# Side-chain changes in an antibody Fv modelled against a glutaredoxin family protein

The target was a glutaredoxin family protein from a Spirochaetales bacterium.

Target sequence: MIDRAYFDRSGATEGDPKVYLYALSDCEHCRAGMAYLDAHRIPYRYVYVDQLPPEVRINFKKEVGRRFYRNLLFPMLELPNGELLFGFEEPIWREKLDLPSL

The site was a largely helical surface rich in positive charge. Arg57, Lys61, Lys62 and Arg66 lay alongside Ile58 and Gly65, with Tyr69 and Asn71 in an adjoining loop.

Starting Fv: VH: QVQLQQSGAELVRPGTSVKVSCKASGYTFTDYAMEWIKQRPGQGLEWIGVIDPENGLKNYNEKFRVKATLTADKSSSTAYMQLSSLTSDDSAVYFCARYDFDYWGQGTLVTVSA VL: DIVMTQAAPSVPVTPGESVSISCRSSKSLLQSDGDNELFWFLQRPGQSPQVLIYRALVRDSGVPDRFSGSGSGTAFTLRISRVEAEDVGVYYCMQALQSPPTFGSGTRLEIK

Predicted complex (target, then binder):
Amino acid sequence: MIDRAYFDRSGATEGDPKVYLYALSDCEHCRAGMAYLDAHRIPYRYVYVDQLPPEVRINFKKEVGRRFYRNLLFPMLELPNGELLFGFEEPIWREKLDLPSL
Amino acid sequence: QVQLQQSGAELVRPGTSVKVSCKASGYTFTDYAMEWIKQRPGQGLEWIGVIDPENGLKNYNEKFRVKATLTADKSSSTAYMQLSSLTSDDSAVYFCARYDFDYWGQGTLVTVSA
Amino acid sequence: DIVMTQAAPSVPVTPGESVSISCRSSKSLLQSDGDNELFWFLQRPGQSPQVLIYRALVRDSGVPDRFSGSGSGTAFTLRISRVEAEDVGVYYCMQALQSPPTFGSGTRLEIK
């Protein structure tokens, strides 16, 4: 996984991060995921993976790919237990974050 | 030290089957997918498919979907590739390689001869 | 399938000089995260292929810095400076953007 120091951005909600978000800087689904976390007042930090040094990004992709052998789908949400969610899917995020329906 | 040790050369007859093994050591076998690659003289390298040894999920190059069957045995840290209905076109060296192609087995020569 | 083209089947070189090996793809290999999903391998005589360069740019651990990768999109280059006798073999490019991964036909490096 990536050193927490690279998560230099925070969501709209103050406080210790509950989750960590891996995003791309030009990504509609990433913006939707961030908006969802903000709307539910979940504190999080995030990183733009496309803005990382190439070696850091490539090593991260190798680490995640070895566990899941999958195309990386952005955004990725790292839950408190270390589980990764791939892509923004509201029903899955709602269940995994124990959030009410809207 | 990561090592992928493949089974020895095979000389087999057309129409039969062969099973190539790839024994992994030096890492946690279920943490990496295992890739299989074919090399014929003068025809370069062809990707056959991949198996995730944790859950048994597979993805095949369509060209090899009927020809090859990939399996993995967690208890022995060994991946297998079975080739069926062998023809002379199947004569090649076959490699296993760990995801992201960072370690390769030594290769297994399969010769299909009447 | 994405077609990988290595136009030169062989490249002669004098030890100590530099050489470049070219690879082209039939589609852009540029991923949305900014990486090109292009790999370089060396197969020495009688040996298995070994990865040299991940994703166009990053050397594998233990690969000498005289090997470097460049390019983006559909055109890629492997440069080998100060060529040594141990560099003899066949160099393959490979794309891993879409399944199935596909290899170029190889370029043999030959000492003059």

Heavy- and light-chain residues carry the prefixes H: and L:, and target residues carry none. Numbering is sequential along each chain. All structures and changes in binding were computed, not measured. Each mutant was built on, and compared with, the best design up to that point, called the baseline.

## H:Asp52→Leu and H:Tyr99→Phe

H:Asp52, in CDR-H2, had no stable contact with the target, while H:Tyr99, in CDR-H3, lay against Lys62, Gly65, Arg66 and Tyr69. Here the two changes raised predicted binding, and the mutant became the baseline.

H:Leu52 packed against Tyr69, and H:Phe99 kept all the tyrosine's partners except Lys62. The gain came although H:Asp100 and H:Asp102 also let go of Lys62. Added nonpolar cover for the Tyr69 ring was a plausible cause, but neither change was tested alone.

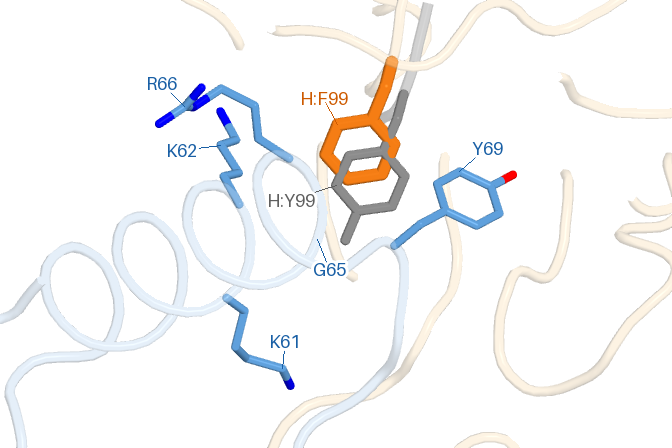
H:Tyr99→Phe near Lys62, Gly65, Arg66 and Tyr69, with the old side chain in gray, the new one in orange and target residues in blue. Throughout, dashed lines are the polar contacts of just the one model drawn; only those that persist from model to model count as bonds in the text.

## H:Tyr32→Phe, L:Asp33→Gly and L:Gly34→Thr

H:Tyr32, in CDR-H1, rested on Arg66. In CDR-L1, L:Asp33 packed against Arg57, made a backbone hydrogen bond to it and formed a salt bridge with Lys61, while L:Gly34 only grazed Arg57. The predicted outcome, relative to the baseline, was a large loss.

No reliable pose emerged, so the new contacts were unknown. Removing a carboxylate from beside basic residues may have been costly, as may replacing a flexible glycine with branched threonine.

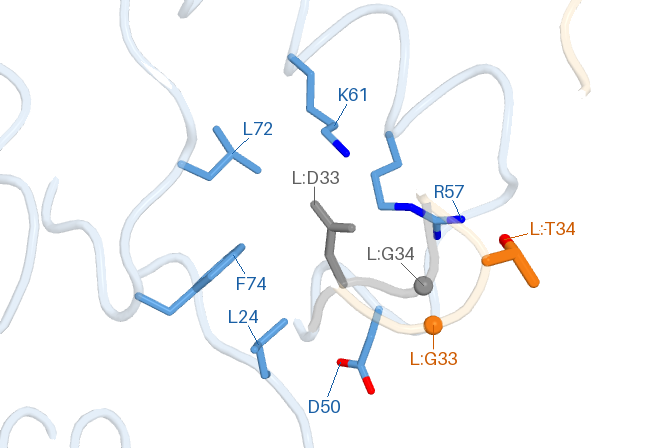
L:Asp33→Gly and L:Gly34→Thr, laid onto the baseline pose, near Asp50, Arg57 and Lys61.

## H:Tyr32→Arg, H:Phe99→Ile and L:Glu37→Asn

H:Tyr32 and H:Phe99 both touched Arg66, the latter also covering Gly65 and Tyr69, and L:Glu37 formed a salt bridge with Lys61. This mutant was classed as strongly affinity-reducing in the prediction.

Again the complex could not be modelled with confidence. The changes removed two rings from around Arg66 and made the binder more positive opposite a basic surface, either of which could have contributed.

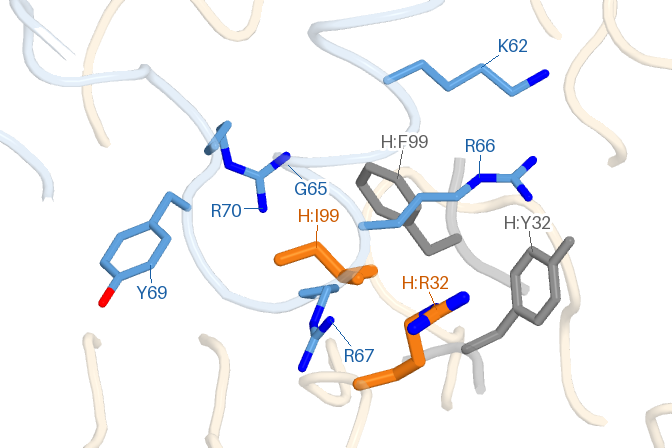
H:Phe99→Ile and H:Tyr32→Arg, with Gly65, Arg66 and Tyr69 among the residues drawn.

## H:Phe99→Tyr and L:Leu97→Tyr

H:Phe99 lay over Gly65, Arg66 and Tyr69, and L:Leu97, in CDR-L3, made a backbone hydrogen bond to Asn71. Here the changes kept predicted binding about steady, and the baseline was retained.

The restored H:Tyr99 additionally reached Lys62 and Arg70, whereas L:Tyr97 found no lasting partner. Arg70 paired with H:Asp100 but also approached the like-charged L:Arg55. Gains and losses may have cancelled, and either ring appeared acceptable at H:99.

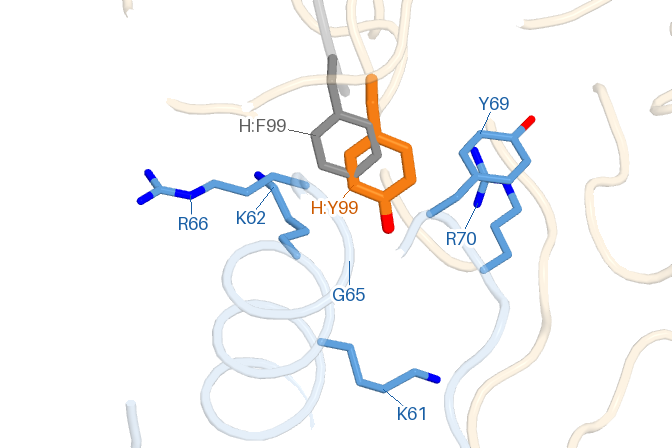
H:Phe99→Tyr with Lys62, Gly65, Arg66, Tyr69 and Arg70.

## H:Tyr32→Asp and L:Asp35→Tyr

H:Tyr32 leaned on Arg66, while L:Asp35 touched Arg57 and Ile58 and formed salt bridges with both Arg57 and Lys61. Against the baseline, the computed outcome was a loss.

The Fv adopted a different pose, in which neither new residue held a steady contact. Tyrosine could not replace the charge of L:Asp35, and losing that double salt bridge may have helped dislodge the binder.

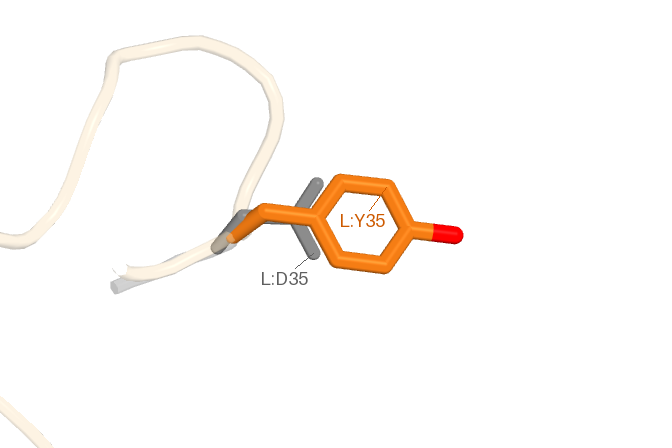
L:Asp35→Tyr, with the old binder laid onto the new pose and no target residue close enough to be drawn.

## H:Leu52→Glu, L:Val58→Ile and L:Leu97→Trp

H:Leu52 packed on Tyr69, L:Val58 in CDR-L2 packed on Ile58, and the backbone of L:Leu97 bonded to Asn71. The prediction placed this mutant among the strongly affinity-reducing.

H:Glu52 left Tyr69 and merely brushed Arg66 and Arg67, L:Trp97 scarcely reached Asn71, and L:Ile58 preserved the valine's contact. Lost packing on Tyr69 and the missing hydrogen bond were the likelier causes.

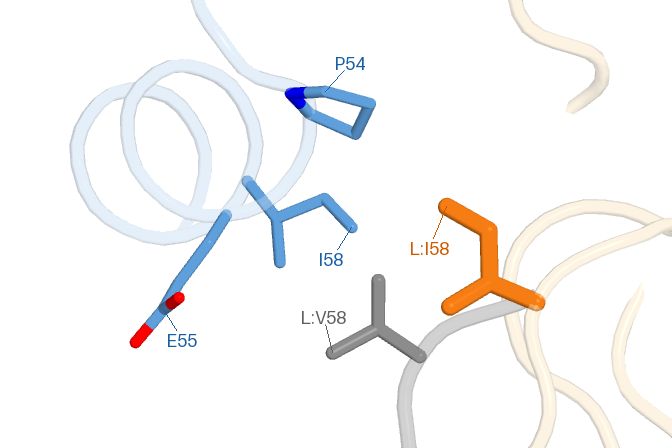
L:Val58→Ile beside target residues Pro54, Glu55 and Ile58.

## L:Ser32→Ala

L:Ser32 sat in CDR-L1, in marginal contact with Leu24 and Phe74. Here the single change raised predicted binding, and it was carried forward.

L:Ala32 only just touched Leu24, so the contacts did not explain the gain. Shedding a hydroxyl near nonpolar residues may have helped.

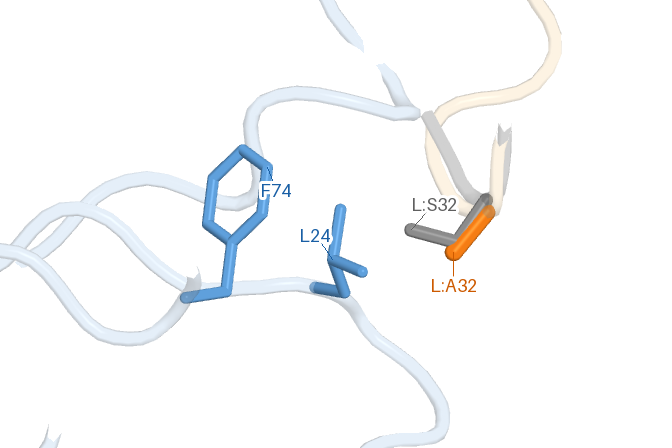
L:Ser32→Ala near Leu24 and Phe74.

## L:Gln31→Glu, L:Glu37→Gly and L:Ala96→Lys

L:Gln31 and L:Ala96 each lay at the fringe of Asn71, and L:Glu37 was paired with Lys61. The modelled outcome over the baseline was a gain, and all three changes were kept.

L:Glu31 took up a salt bridge with Lys61, while L:Gly37 and L:Lys96 had no steady contacts and L:Asp35 lost its packing on Lys61. The lysine had thus exchanged one acidic partner for another, perhaps a better-placed one, although no change could be credited individually.

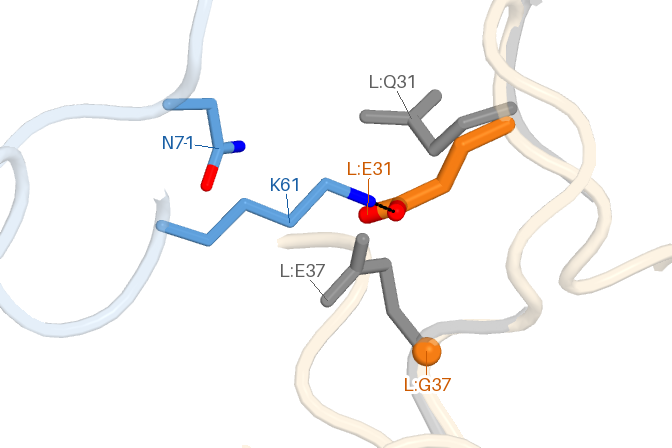
L:Gln31→Glu and L:Glu37→Gly with Lys61 and Asn71.

## H:Tyr32→Leu and L:Tyr54→Leu

H:Tyr32 packed against Arg66, and the framework residue L:Tyr54 spanned Ile58 and Lys62. By prediction, the mutant was strongly affinity-reducing.

H:Leu32 still touched Arg66, but L:Leu54 reached only Ile58. H:Asp31 lost its backbone hydrogen bond and salt bridge to Arg66, and H:Glu35 its hydrogen bond to Tyr69. Aromatic rings can lie flat along arginine and lysine side chains, and the smaller leucines probably supported them less well.

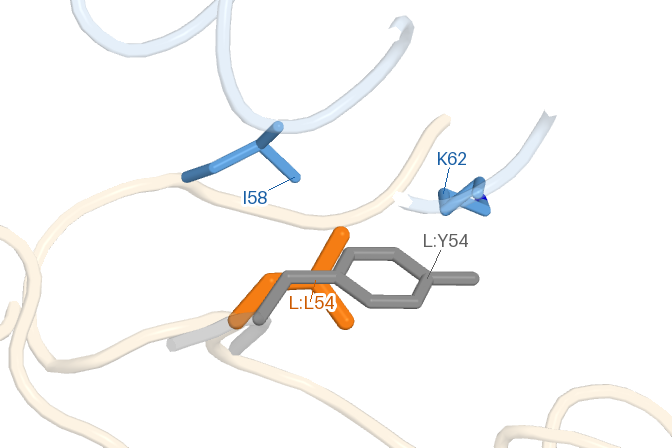
L:Tyr54→Leu beside Ile58 and Lys62.

## H:Tyr32→Lys and H:Leu52→Phe

H:Tyr32 and H:Leu52 lay against Arg66 and Tyr69, respectively. Here the pair of changes sharply lowered predicted binding.

Both new residues kept those partners, and H:Lys32 added a backbone hydrogen bond to Tyr69, but their surroundings rearranged. H:Asp31 gave up its bonds to Arg66 for a backbone bond to Tyr69, which lost H:Glu35. Arg66 instead paired with H:Asp102, close to the like-charged H:Arg98. The added charge or the bulkier ring may have forced this shift.

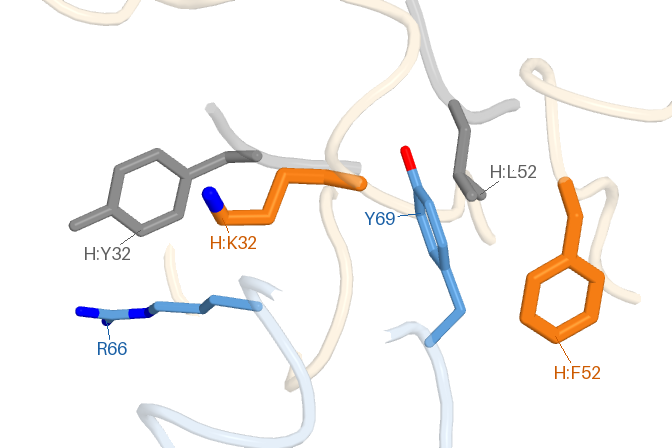
H:Tyr32→Lys and H:Leu52→Phe with Arg66 and Tyr69.

## H:Leu52→Phe and L:Tyr54→Arg

H:Leu52 covered Tyr69, and L:Tyr54 covered Ile58 and Lys62. With the baseline as reference, the expected outcome for binding was a large loss.

The model gave no dependable pose. Arginine would have set a positive charge beside Lys62, although H:Phe52, now present in two poor mutants, was also suspect.

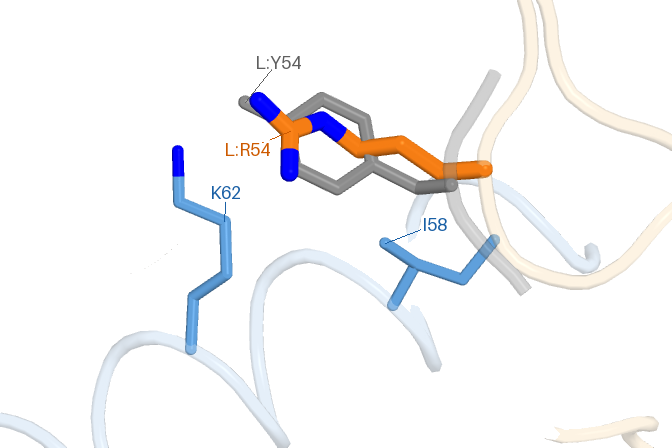
L:Tyr54→Arg with Ile58 and Lys62 drawn.

## H:Ala33→Gln, H:Phe99→Leu and L:Leu97→Met

H:Ala33 touched Tyr69, H:Phe99 stretched across Lys62, Gly65, Arg66 and Tyr69, and L:Leu97 by then barely met Asn71. The computed classification was strongly affinity-reducing.

H:Leu99 retained only Gly65, H:Gln33 skimmed Gly65 and Tyr69, and L:Met97 made no stable contact. Tyr69 also lost H:Glu35 and H:Val50, and Arg66 its backbone bond from H:Asp31. A flat ring probably fitted over the glycine better than leucine did, and glutamine may have crowded Tyr69.

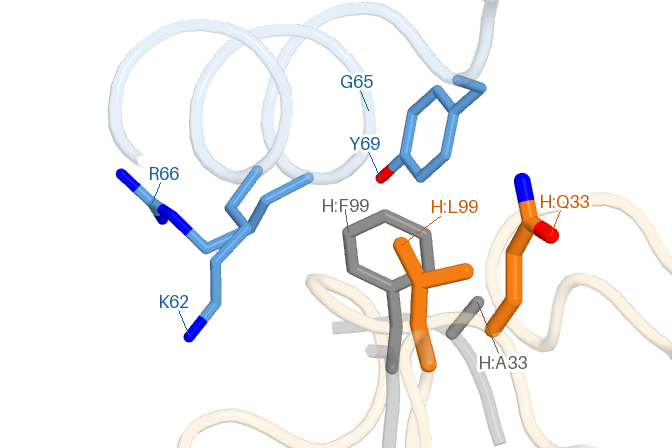
H:Phe99→Leu and H:Ala33→Gln near Lys62, Gly65, Arg66 and Tyr69.

## H:Ala33→Pro and L:Tyr54→Trp

H:Ala33 contacted only Tyr69, while L:Tyr54 lay across Ile58 and Lys62. Here the changes raised predicted binding, giving a new baseline.

H:Pro33 packed on both Arg66 and Tyr69, and L:Trp54 kept both of the tyrosine's partners. The salt bridge from H:Asp31 to Arg66 disappeared, as did the contact of L:Val58 with Glu55. A compact, rigid proline and a broader aromatic face could each have improved the fit.

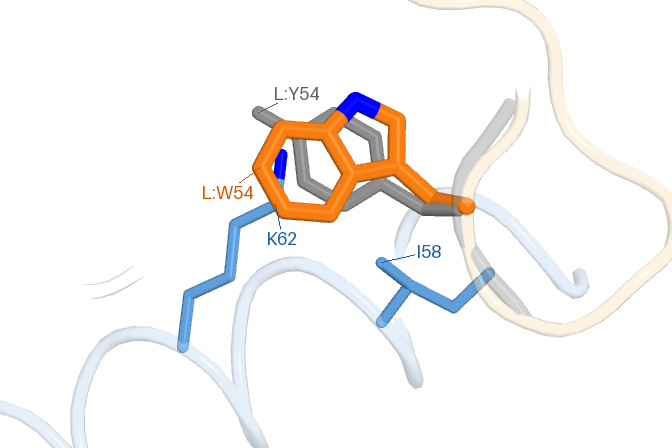
L:Tyr54→Trp beside Ile58 and Lys62.

## H:Asp31→Asn

H:Asp31 now held Arg66 through a backbone hydrogen bond alone. The predicted outcome was essentially a draw, and the baseline stood.

H:Asn31 made the same bond, suggesting that the charge contributed little at this stage.

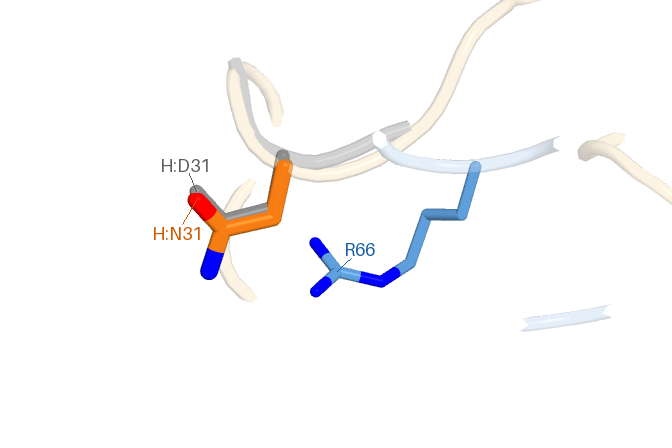
H:Asp31→Asn next to Arg66.

## H:Asp31→Gly

This change removed the side chain of H:Asp31, whose backbone bonded to Arg66. The mutant was classed as affinity-neutral in the prediction and was not adopted.

H:Gly31 preserved the bond, as expected for a main-chain interaction. Elsewhere, L:Val58 gained a contact with Pro54 and H:Glu35 lost its bond to Tyr69, with no evident net effect.

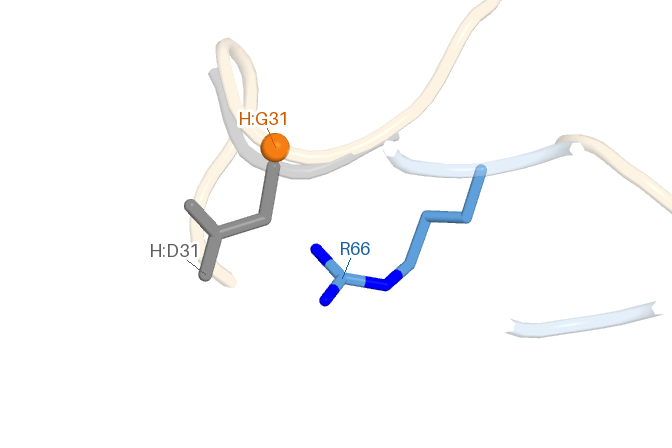
H:Asp31→Gly next to Arg66.

## The resulting design and what the target favored

The best design was the baseline established by H:Ala33→Pro and L:Tyr54→Trp. It also carried H:Asp52→Leu, H:Tyr99→Phe, L:Gln31→Glu, L:Ser32→Ala, L:Glu37→Gly and L:Ala96→Lys. Its interface was modelled with confidence, and it was predicted to bind far better than the starting Fv.

Final Fv: VH: QVQLQQSGAELVRPGTSVKVSCKASGYTFTDYPMEWIKQRPGQGLEWIGVILPENGLKNYNEKFRVKATLTADKSSSTAYMQLSSLTSDDSAVYFCARFDFDYWGQGTLVTVSA VL: DIVMTQAAPSVPVTPGESVSISCRSSKSLLEADGDNGLFWFLQRPGQSPQVLIWRALVRDSGVPDRFSGSGSGTAFTLRISRVEAEDVGVYYCMQKLQSPPTFGSGTRLEIK

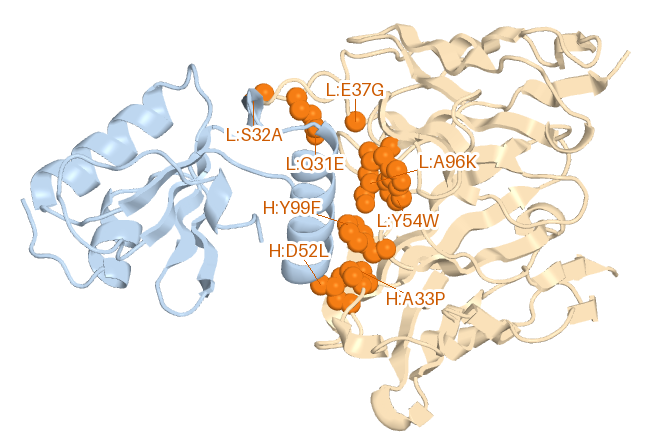
The whole final complex, with the target in pale blue, the binder in pale orange and side chains that differ from the start as orange spheres.

Around Gly65, Arg66 and Tyr69, the predictions favored close, largely nonpolar packing: an aromatic ring at H:99, tyrosine at H:32, compact proline at H:33, and H:Val50 and H:Leu52 against Tyr69. H:Glu35 added a hydrogen bond to Tyr69, while H:31 appeared to need only its backbone.

Opposite Arg57 and Lys61, they favored carboxylates at L:31, L:33 and L:35, with L:Glu37 dispensable in the mutant that introduced L:Glu31. Ile58 and Lys62 suited a large aromatic at L:54, with L:Val58 and L:Arg55 also packing on Ile58. At the edge, alanine was preferred to serine at L:32, and the backbone of L:Leu97 bonded to Asn71.

The predictions disfavored mutants that replaced H:Tyr32, put aliphatic residues at H:99 or L:54, removed L:Asp33 or L:Asp35, or placed positive charge at H:32 or L:54. The same held for glutamate or phenylalanine at H:52 and glutamine at H:33. Because all these changes came in combinations, the evidence against any single one remained indirect.